# Designing a minibinder for a putative CheW protein

The target is a putative CheW protein from Ectothiorhodospiraceae.

Target sequence: MSDAQESLSCFIVPVTEHHLLLPQPAVAEVVTQQFMREIPGAPPWLTGLVEWRNEQVPVVSVETLMGAAPEPRNRLQRMLVMHGLEQFPGLTYYALQVRGIPHPLKIRPQDLEASSEPDPGDGSIARRVRASGVTCLIPTLERIEGLLKEYLQRL

Starting binder, 86 residues: QKREELRELLEELFRYILLEFEELEKFEKKRFKKKLKKRRGKGGGEEDEEIEQLIRQLIQLFRKSFWEAFKEFVEIWFDLEKKKKQ

Co-folded model of the target and the binder:
């Protein structure tokens, strides 16, 4: 049906105090409960590494990038594995730290409404929107990937 | 009238983007199932590996293009809503 083909497949992703909105093509896998290893000396937004499909995948907290205080670490973490859109060497995948179960949702453009709330000023959020009544943040994925690249190059 | 025509064009472009991504997902799933069948029966050759790498590269380019289109769509949509309220 043409209406079903007009919808965009997304995830609404619960994080600690927000929801993220991500298109499904950017998401590689929803992963429940993985053991996360700390990275000594890493910035607070780089919460650790997980082993996923025989790869070491860095885990990012979007809210910490936005300026929130890091949460106490839970060694078993739920995460959303993302495709590395910029295809930087060594960053085929990365992950976003999540708190709840990401919910698949098909959204038409008319289901999106502008949020009146101001965006944080650090560039980590591309847009704040409402999706089907839920206030969501669209993170700036290429900025996240660029920060990971810069960190890895300085090791 | 121009705004309504532009809105219709944006919806048409969004439909195109969705169709291309749905085709890409179907293509990826079909390739994955085909690869599993080859591993059970017979292995692939060097030509198959080169084609697999090219297909992966193309899929990644479509993913990035879709992400960029998604961001642009959201921005254009909200610009249109802003002008409508004026």
């Amino acid at each position: 049906m043409s209406d079903a083909q007009e919808s965009l497949s997304c995830f609404i992703v619960p994080v600690t105090e927000h929801h993220l909105l991500l298109p499904q093509p950017a998401v590689a896998e929803v992963v429940t409960q993985q053991f996360m290893r700390e990275i000594p000396g890493a910035p607070p937004w780089l919460t650790g590494l997980v082993e996923w499909r025989n790869e070491q995948v860095p885990v990012v907290s979007v809210e910490t990038l936005m300026g929130a205080a890091p949460e106490p670490r839970n060694r078993l973490q739920r995460m959303l594995v993302m495709h590395g859109l910029e295809q930087f060497p060594g960053l085929t995948y990365y992950a976003l730290q999540v708190r709840g179960i990401p919910h698949p949702l098909k959204i038409r453009p008319q289901d999106l409404e502008a949020s009146s709330e101001p965006d944080p000023g650090d560039g980590s959020i591309a847009r704040r929107v409402r999706a089907s009544g839920v206030t969501c943040l669209i993170p700036t994925l290429e900025r996240i990937e660029g920060l990971l690249k810069e960190y890895l190059q300085r090791l | 009238q121009k705004r309504e025509e532009l809105r219709e064009l944006l919806e048409e472009l969004f439909r195109y983007i969705l169709l291309e991504f749905e085709e890409l997902e179907k293509f990826e799933k079909k390739r994955f199932k085909k690869k599993l069948k080859k591993r059970r029966g017979k292995g692939g050759g060097e030509e198959d590996e080169e084609i697999e790498q090219l297909i992966r590269q193309l899929i990644q380019l479509f993913r990035k293009s879709f992400w960029e289109a998604f961001k642009e769509f959201v921005e254009i949509w909200f610009d249109l809503e802003k002008k409508k309220k004026q």

All structures and binding outcomes here are computed predictions, with no experiment behind them.

## Binder helices 1 and 2

Q: True or false: the binder mutant R15Y/W67F is predicted to outperform the starting design.

A: False, it is predicted to underperform. Helix 1 trades a positive charge for an aromatic ring, and helix 2 gets a smaller ring. Neither design docks convincingly, so contacts cannot explain the drop. The start remains the running best.

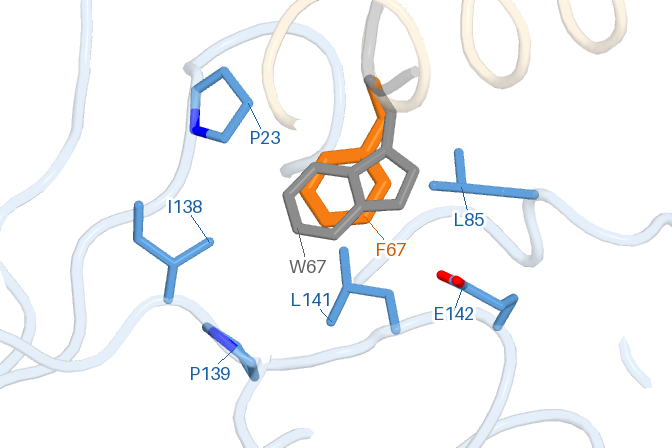
W67F near target P23, L85 and L141, with the old side chain gray, the new one orange and target residues blue. Dashes in these pictures mark polar contacts in a single prediction; the discussion ignores those that don't recur across predictions.

Q: Does E11R/V74T improve predicted binding, or is it a liability?

A: Neither; it's about neutral. Reversing a charge on helix 1 and adding a hydroxyl on helix 2 leaves the placement uncertain, and neither mutation is kept.

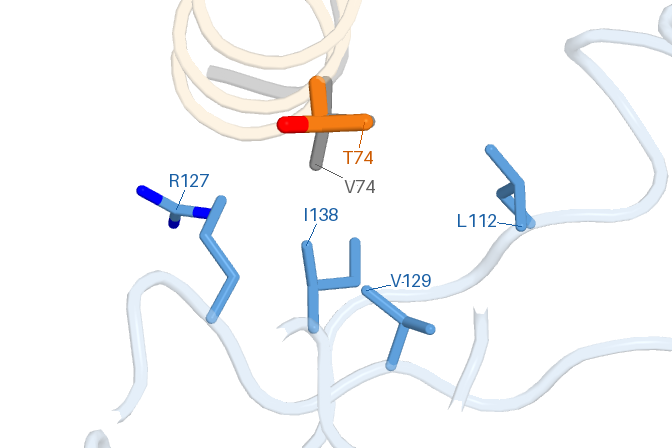
V74T with target L112, V129 and I138.

Q: If L18I/W67F were made, would predicted binding suffer?

A: Yes, it would, again without a reliable pose. Both losses so far include W67F, which casts suspicion on shrinking the tryptophan, though it never changes alone.

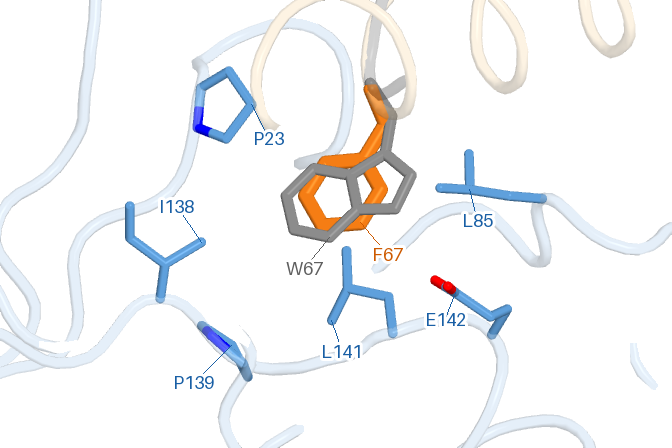
W67F with target P23, L85, I138 and L141.

Q: True or false: E25L/V74W would outperform the running best in modelled binding.

A: False, it would underperform. Each helix gains a more hydrophobic side chain, but no dependable complex emerges to show which is at fault.

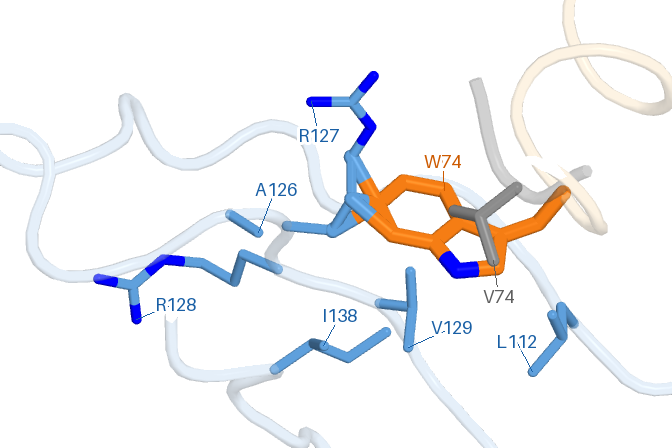
V74W with target L112, R127, V129 and I138.

Q: Is R15Y/F73W/W77Y expected to improve binding, or is it a liability?

A: It improves predicted binding and becomes the running best. The binder now has a well-defined pose. On helix 1, Y15 rests against target Q5 and L8. On helix 2, W73 covers target L8, P109 and L112, while Y77 touches the latter two and hydrogen bonds to the target L112 backbone.

Aromatic rings plausibly suit this patch of leucines and proline, and tyrosine adds a hydroxyl for exposed backbone. The three mutations share the credit, and R15Y has already appeared in a losing pair.

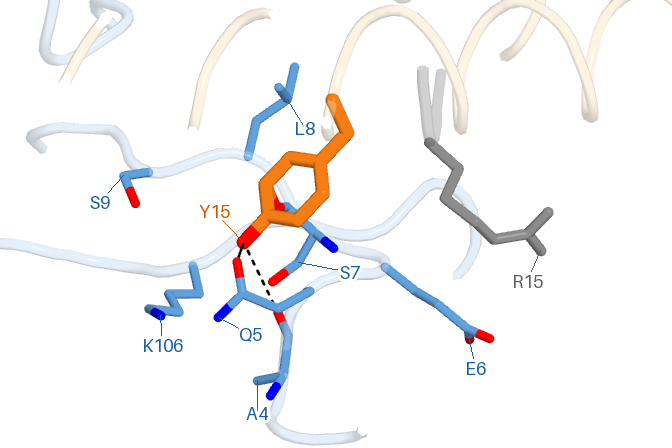
R15Y with target Q5, E6 and L8.

## Around target P25

Q: Would L18V/E25N make predicted binding suffer?

A: Yes, it would, and the pose becomes uncertain. In the running best, binder L18 leans on target L8 and binder E25 grazes target P25. Valine and asparagine are both shorter and less favorable in a helix, so either could unsettle helix 1.

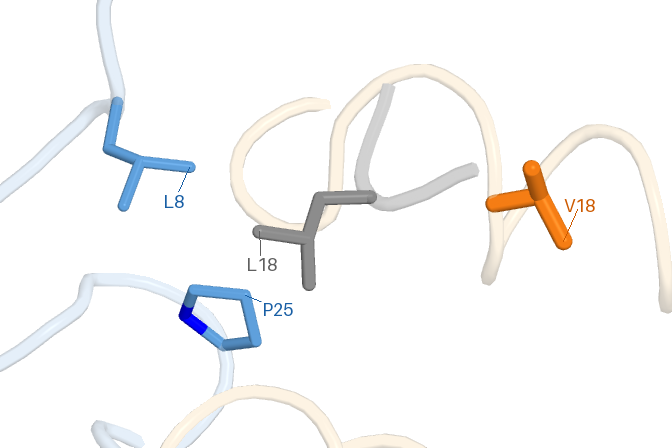
L18V laid onto the earlier design's pose, with target L8 and P25.

Q: True or false: E25L/E75S is predicted to outperform the running best.

A: True, and both mutations are carried forward. Binder L25 packs against target P25, whose nonpolar ring probably suits leucine better than glutamate. On helix 2, S75 only brushes target R127, giving up the salt bridge that E75 made. Binder R63 also gains contact with target L85.

E25L loses earlier alongside V74W, in a different background, so its value may depend on its company.

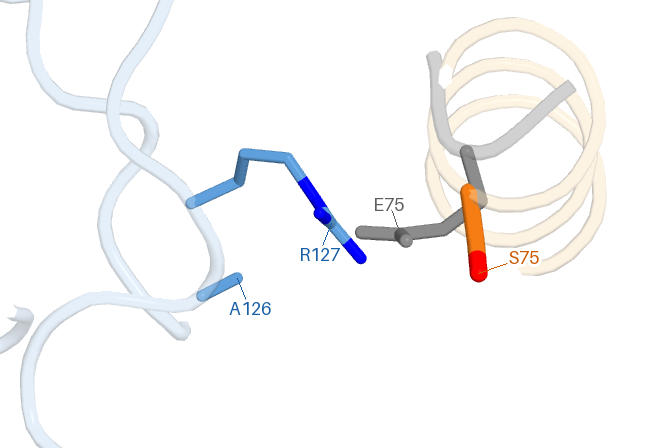
E75S with target A126 and R127.

Q: Does K26R/R63Y help predicted binding, or is it a liability?

A: It's a severe liability. Binder K26 sits near the like-charged target K106, whereas R26 makes no lasting contact. Binder R63 hydrogen bonds to the target P25 backbone and lies against target P25, H83 and L85; Y63 keeps only the H83 contact.

Further along helix 2, W67 loses target I138 and V74 loses target R127. A rigid ring may be a poor substitute for arginine's flexible reach, though K26R could contribute.

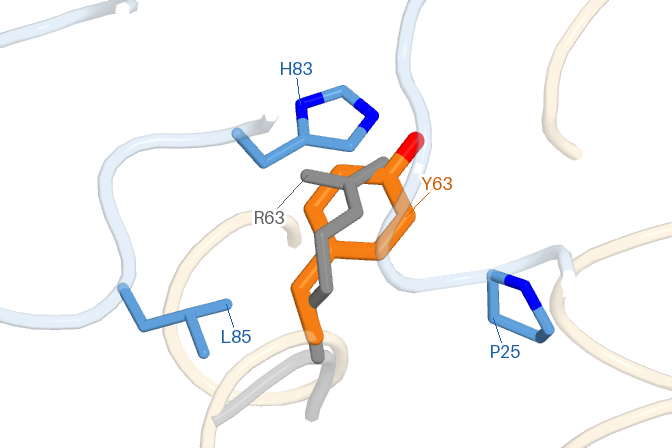
R63Y with target P25, H83 and L85.

## Contacts with target S9 and L112

Q: If E22G/L25M/F78P were made, would modelled binding suffer?

A: Yes, badly, and no reliable pose remains. Binder E22 packs against target L8 and S9 and hydrogen bonds to both the side chain and backbone of that serine, which glycine cannot replicate. Binder F78 spans target L112, E113, A114, R127 and V129, and L25 holds target P25.

Methionine is a mild change, but glycine and proline both destabilize helices, so the damage may extend to the fold.

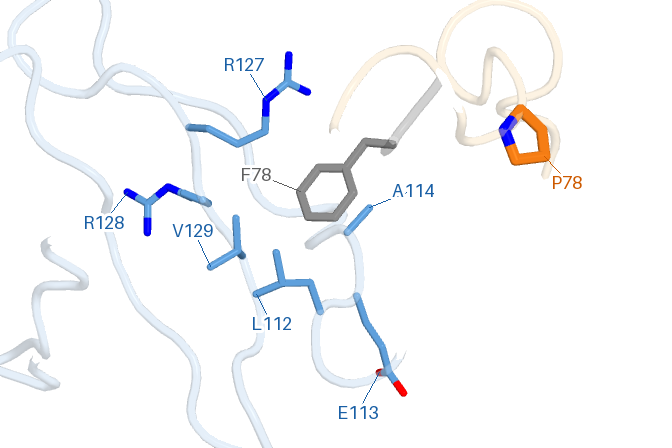
F78P laid onto the earlier design's pose, with target L112, A114, R127 and V129.

Q: True or false: E22R/F70K would beat the running best in predicted binding.

A: False, it would fall far behind, with no trustworthy pose. Arginine cannot accept hydrogen bonds from target S9 as glutamate can. On helix 2, lysine puts a charge where F70 nestles against the nonpolar target P23 and I138. Either could account for the loss.

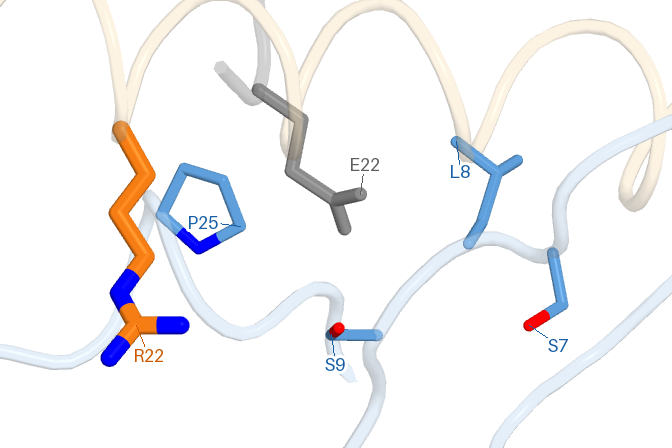
E22R laid onto the earlier design's pose, with target L8 and S9.

Q: Does Q60R/F78L improve computed binding, or is it a liability?

A: It improves computed binding, giving a new running best. Binder Q60 simply packs against target Q87, while the longer R60 adds a hydrogen bond to it. Binder L78 keeps target L112, E113 and A114 but covers less ground than phenylalanine, and binder V74 now meets target L112.

Leucine may let the helix settle closer while remaining helix-friendly, unlike proline. The new hydrogen bond could equally explain the gain.

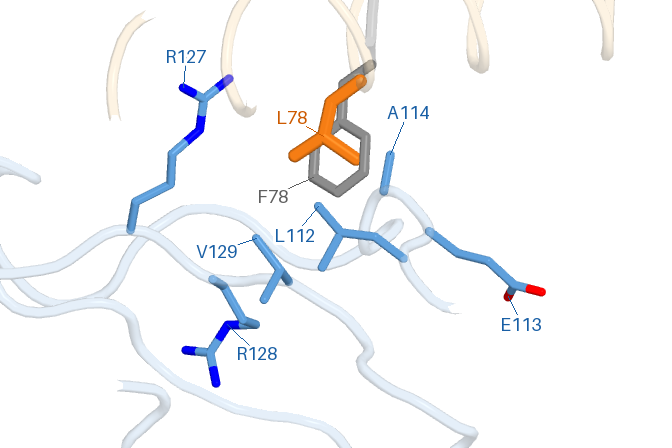
F78L with target L112, E113, A114 and R127.

## Helix 2 and target P23

Q: With R63L/F70V, would predicted binding suffer?

A: Yes, heavily, and the docking becomes unreliable. Leucine cannot make binder R63's hydrogen bond to the target P25 backbone, and valine may be too small to span target P23 and I138 as F70 does. Each position has now figured in two large losses, always with another mutation.

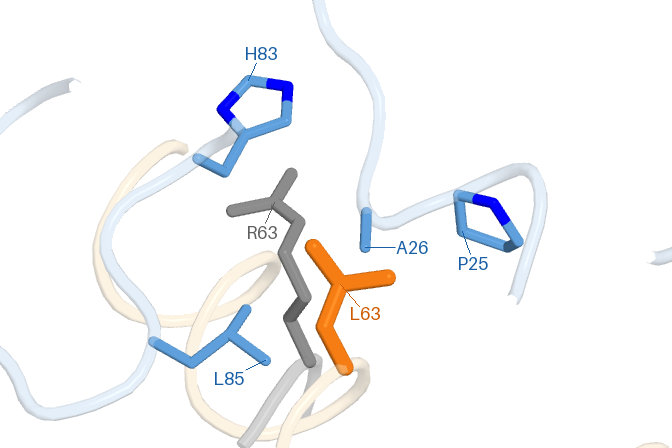
R63L with target P25, H83 and L85.

Q: True or false: F66S/W67V is expected to outbind the running best.

A: False, it is predicted to bind far worse and has no convincing pose. Binder F66 lies across target P23 and P25. Binder W67 packs against target P23, L85 and L141 and hydrogen bonds to target E142. Removing both rings probably hollows out the interface, and valine has no side-chain donor for that bond.

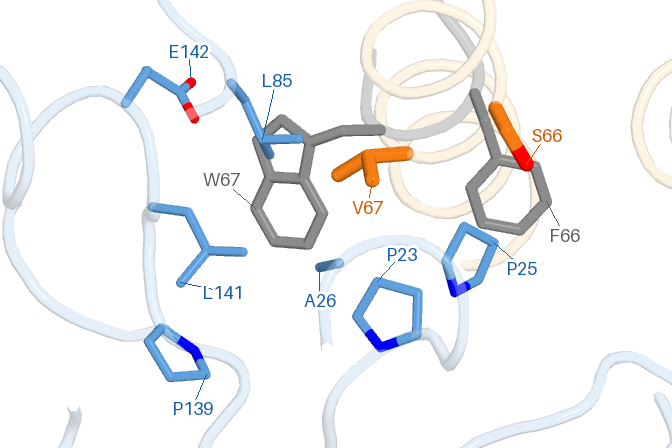
F66S/W67V with target P23, P25, L85, L141 and E142.

Q: Does E12K/F66H improve predicted binding, or is it a liability?

A: It improves predicted binding, and the pair joins the running best. Position 12 on helix 1 has no persistent target contact as either residue. Binder H66 covers target P23 and P25 just as phenylalanine does, suggesting that a more polar ring is enough. Binder R63 actually loses its packing against target P25 and L85, so the contacts do not explain the gain.

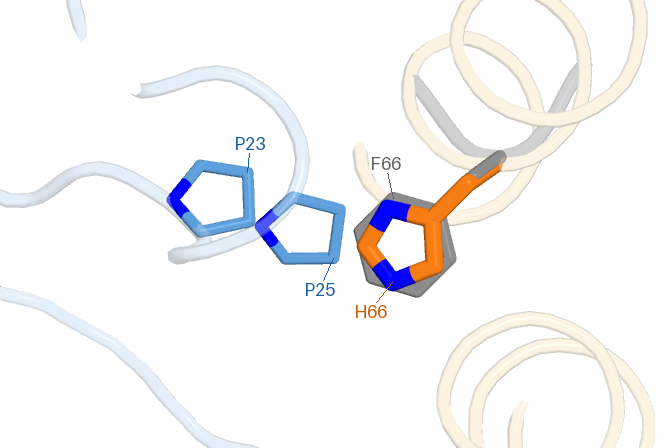
F66H with target P23 and P25.

## Helix 1 and target L8

Q: If L19K/L25V were made, would modelled binding suffer?

A: Yes, it would. Binder L19 packs against target E6 and L8; K19 retains only L8 but adds a hydrogen bond to the target S7 backbone. Binder V25 still meets target P25, while binder V74 loses target L112. The new bond may not repay the lost packing.

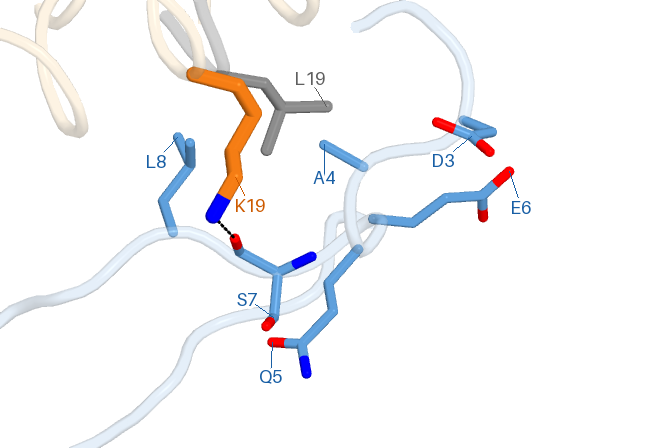
L19K with target E6, S7 and L8.

Q: True or false: Y16W/L18A would outperform the running best in predicted binding.

A: False, the two would roughly tie, so neither mutation is kept. Binder position 16 stays out of steady contact, and A18 still touches target L8. Elsewhere, binder L19, F70 and W73 pick up target S7, L8 and I107, respectively.

Since alanine is tolerated, lost bulk seems unlikely to explain the losses with L18I and L18V. Their beta-branching or their partner mutations are better suspects.

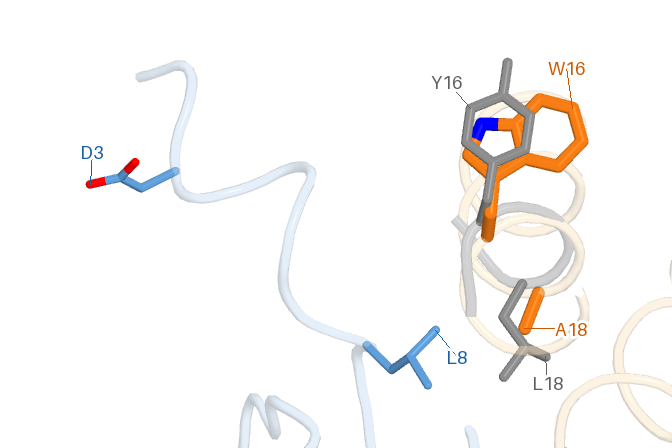
Y16W/L18A with target D3 and L8.

## The whole interface

The overall best carries E12K/R15Y/E25L/Q60R/F66H/F73W/E75S/W77Y/F78L. It has a confidently modelled interface and is predicted to bind far better than the start.

Final binder: QKREELRELLEKLFYYILLEFEELLKFEKKRFKKKLKKRRGKGGGEEDEEIEQLIRQLIRLFRKSHWEAFKEWVSIYLDLEKKKKQ

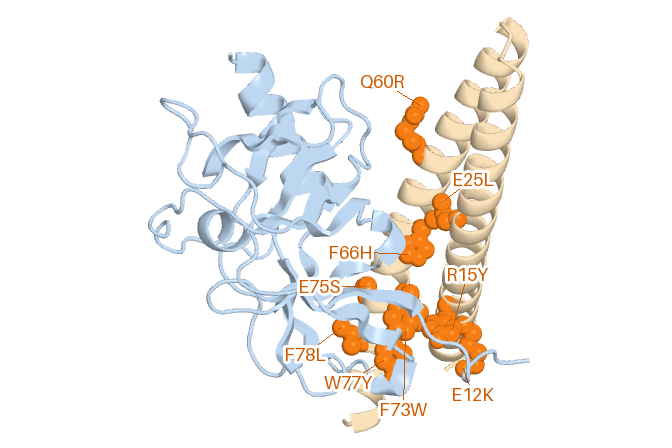
The final complex, with the target pale blue, the binder pale orange and side chains that differ from the start as orange spheres.

The predictions favor covering two largely nonpolar target patches. Around target L8, P109 and L112, they favor binder aromatics Y15, W73 and Y77, flanked by L19, V74 and L78. Around target P23, P25 and I138, they favor rings at binder 66, 67 and 70, with leucine at 25.

Polar binder residues line the edges: E22 hydrogen bonds to target S9, R60 to target Q87 and R63 to target H83, while K64 and K71 form salt bridges with target E86 and E142. Binder 12, 16 and 18 appear more forgiving, and the salt bridge from 75 seems dispensable.

Although every mutant combines changes, the predictions argue against stripping the rings from binder 66, 67 or 70, putting a charge at 70, replacing E22 or R63, and placing glycine or proline in the contacting helices.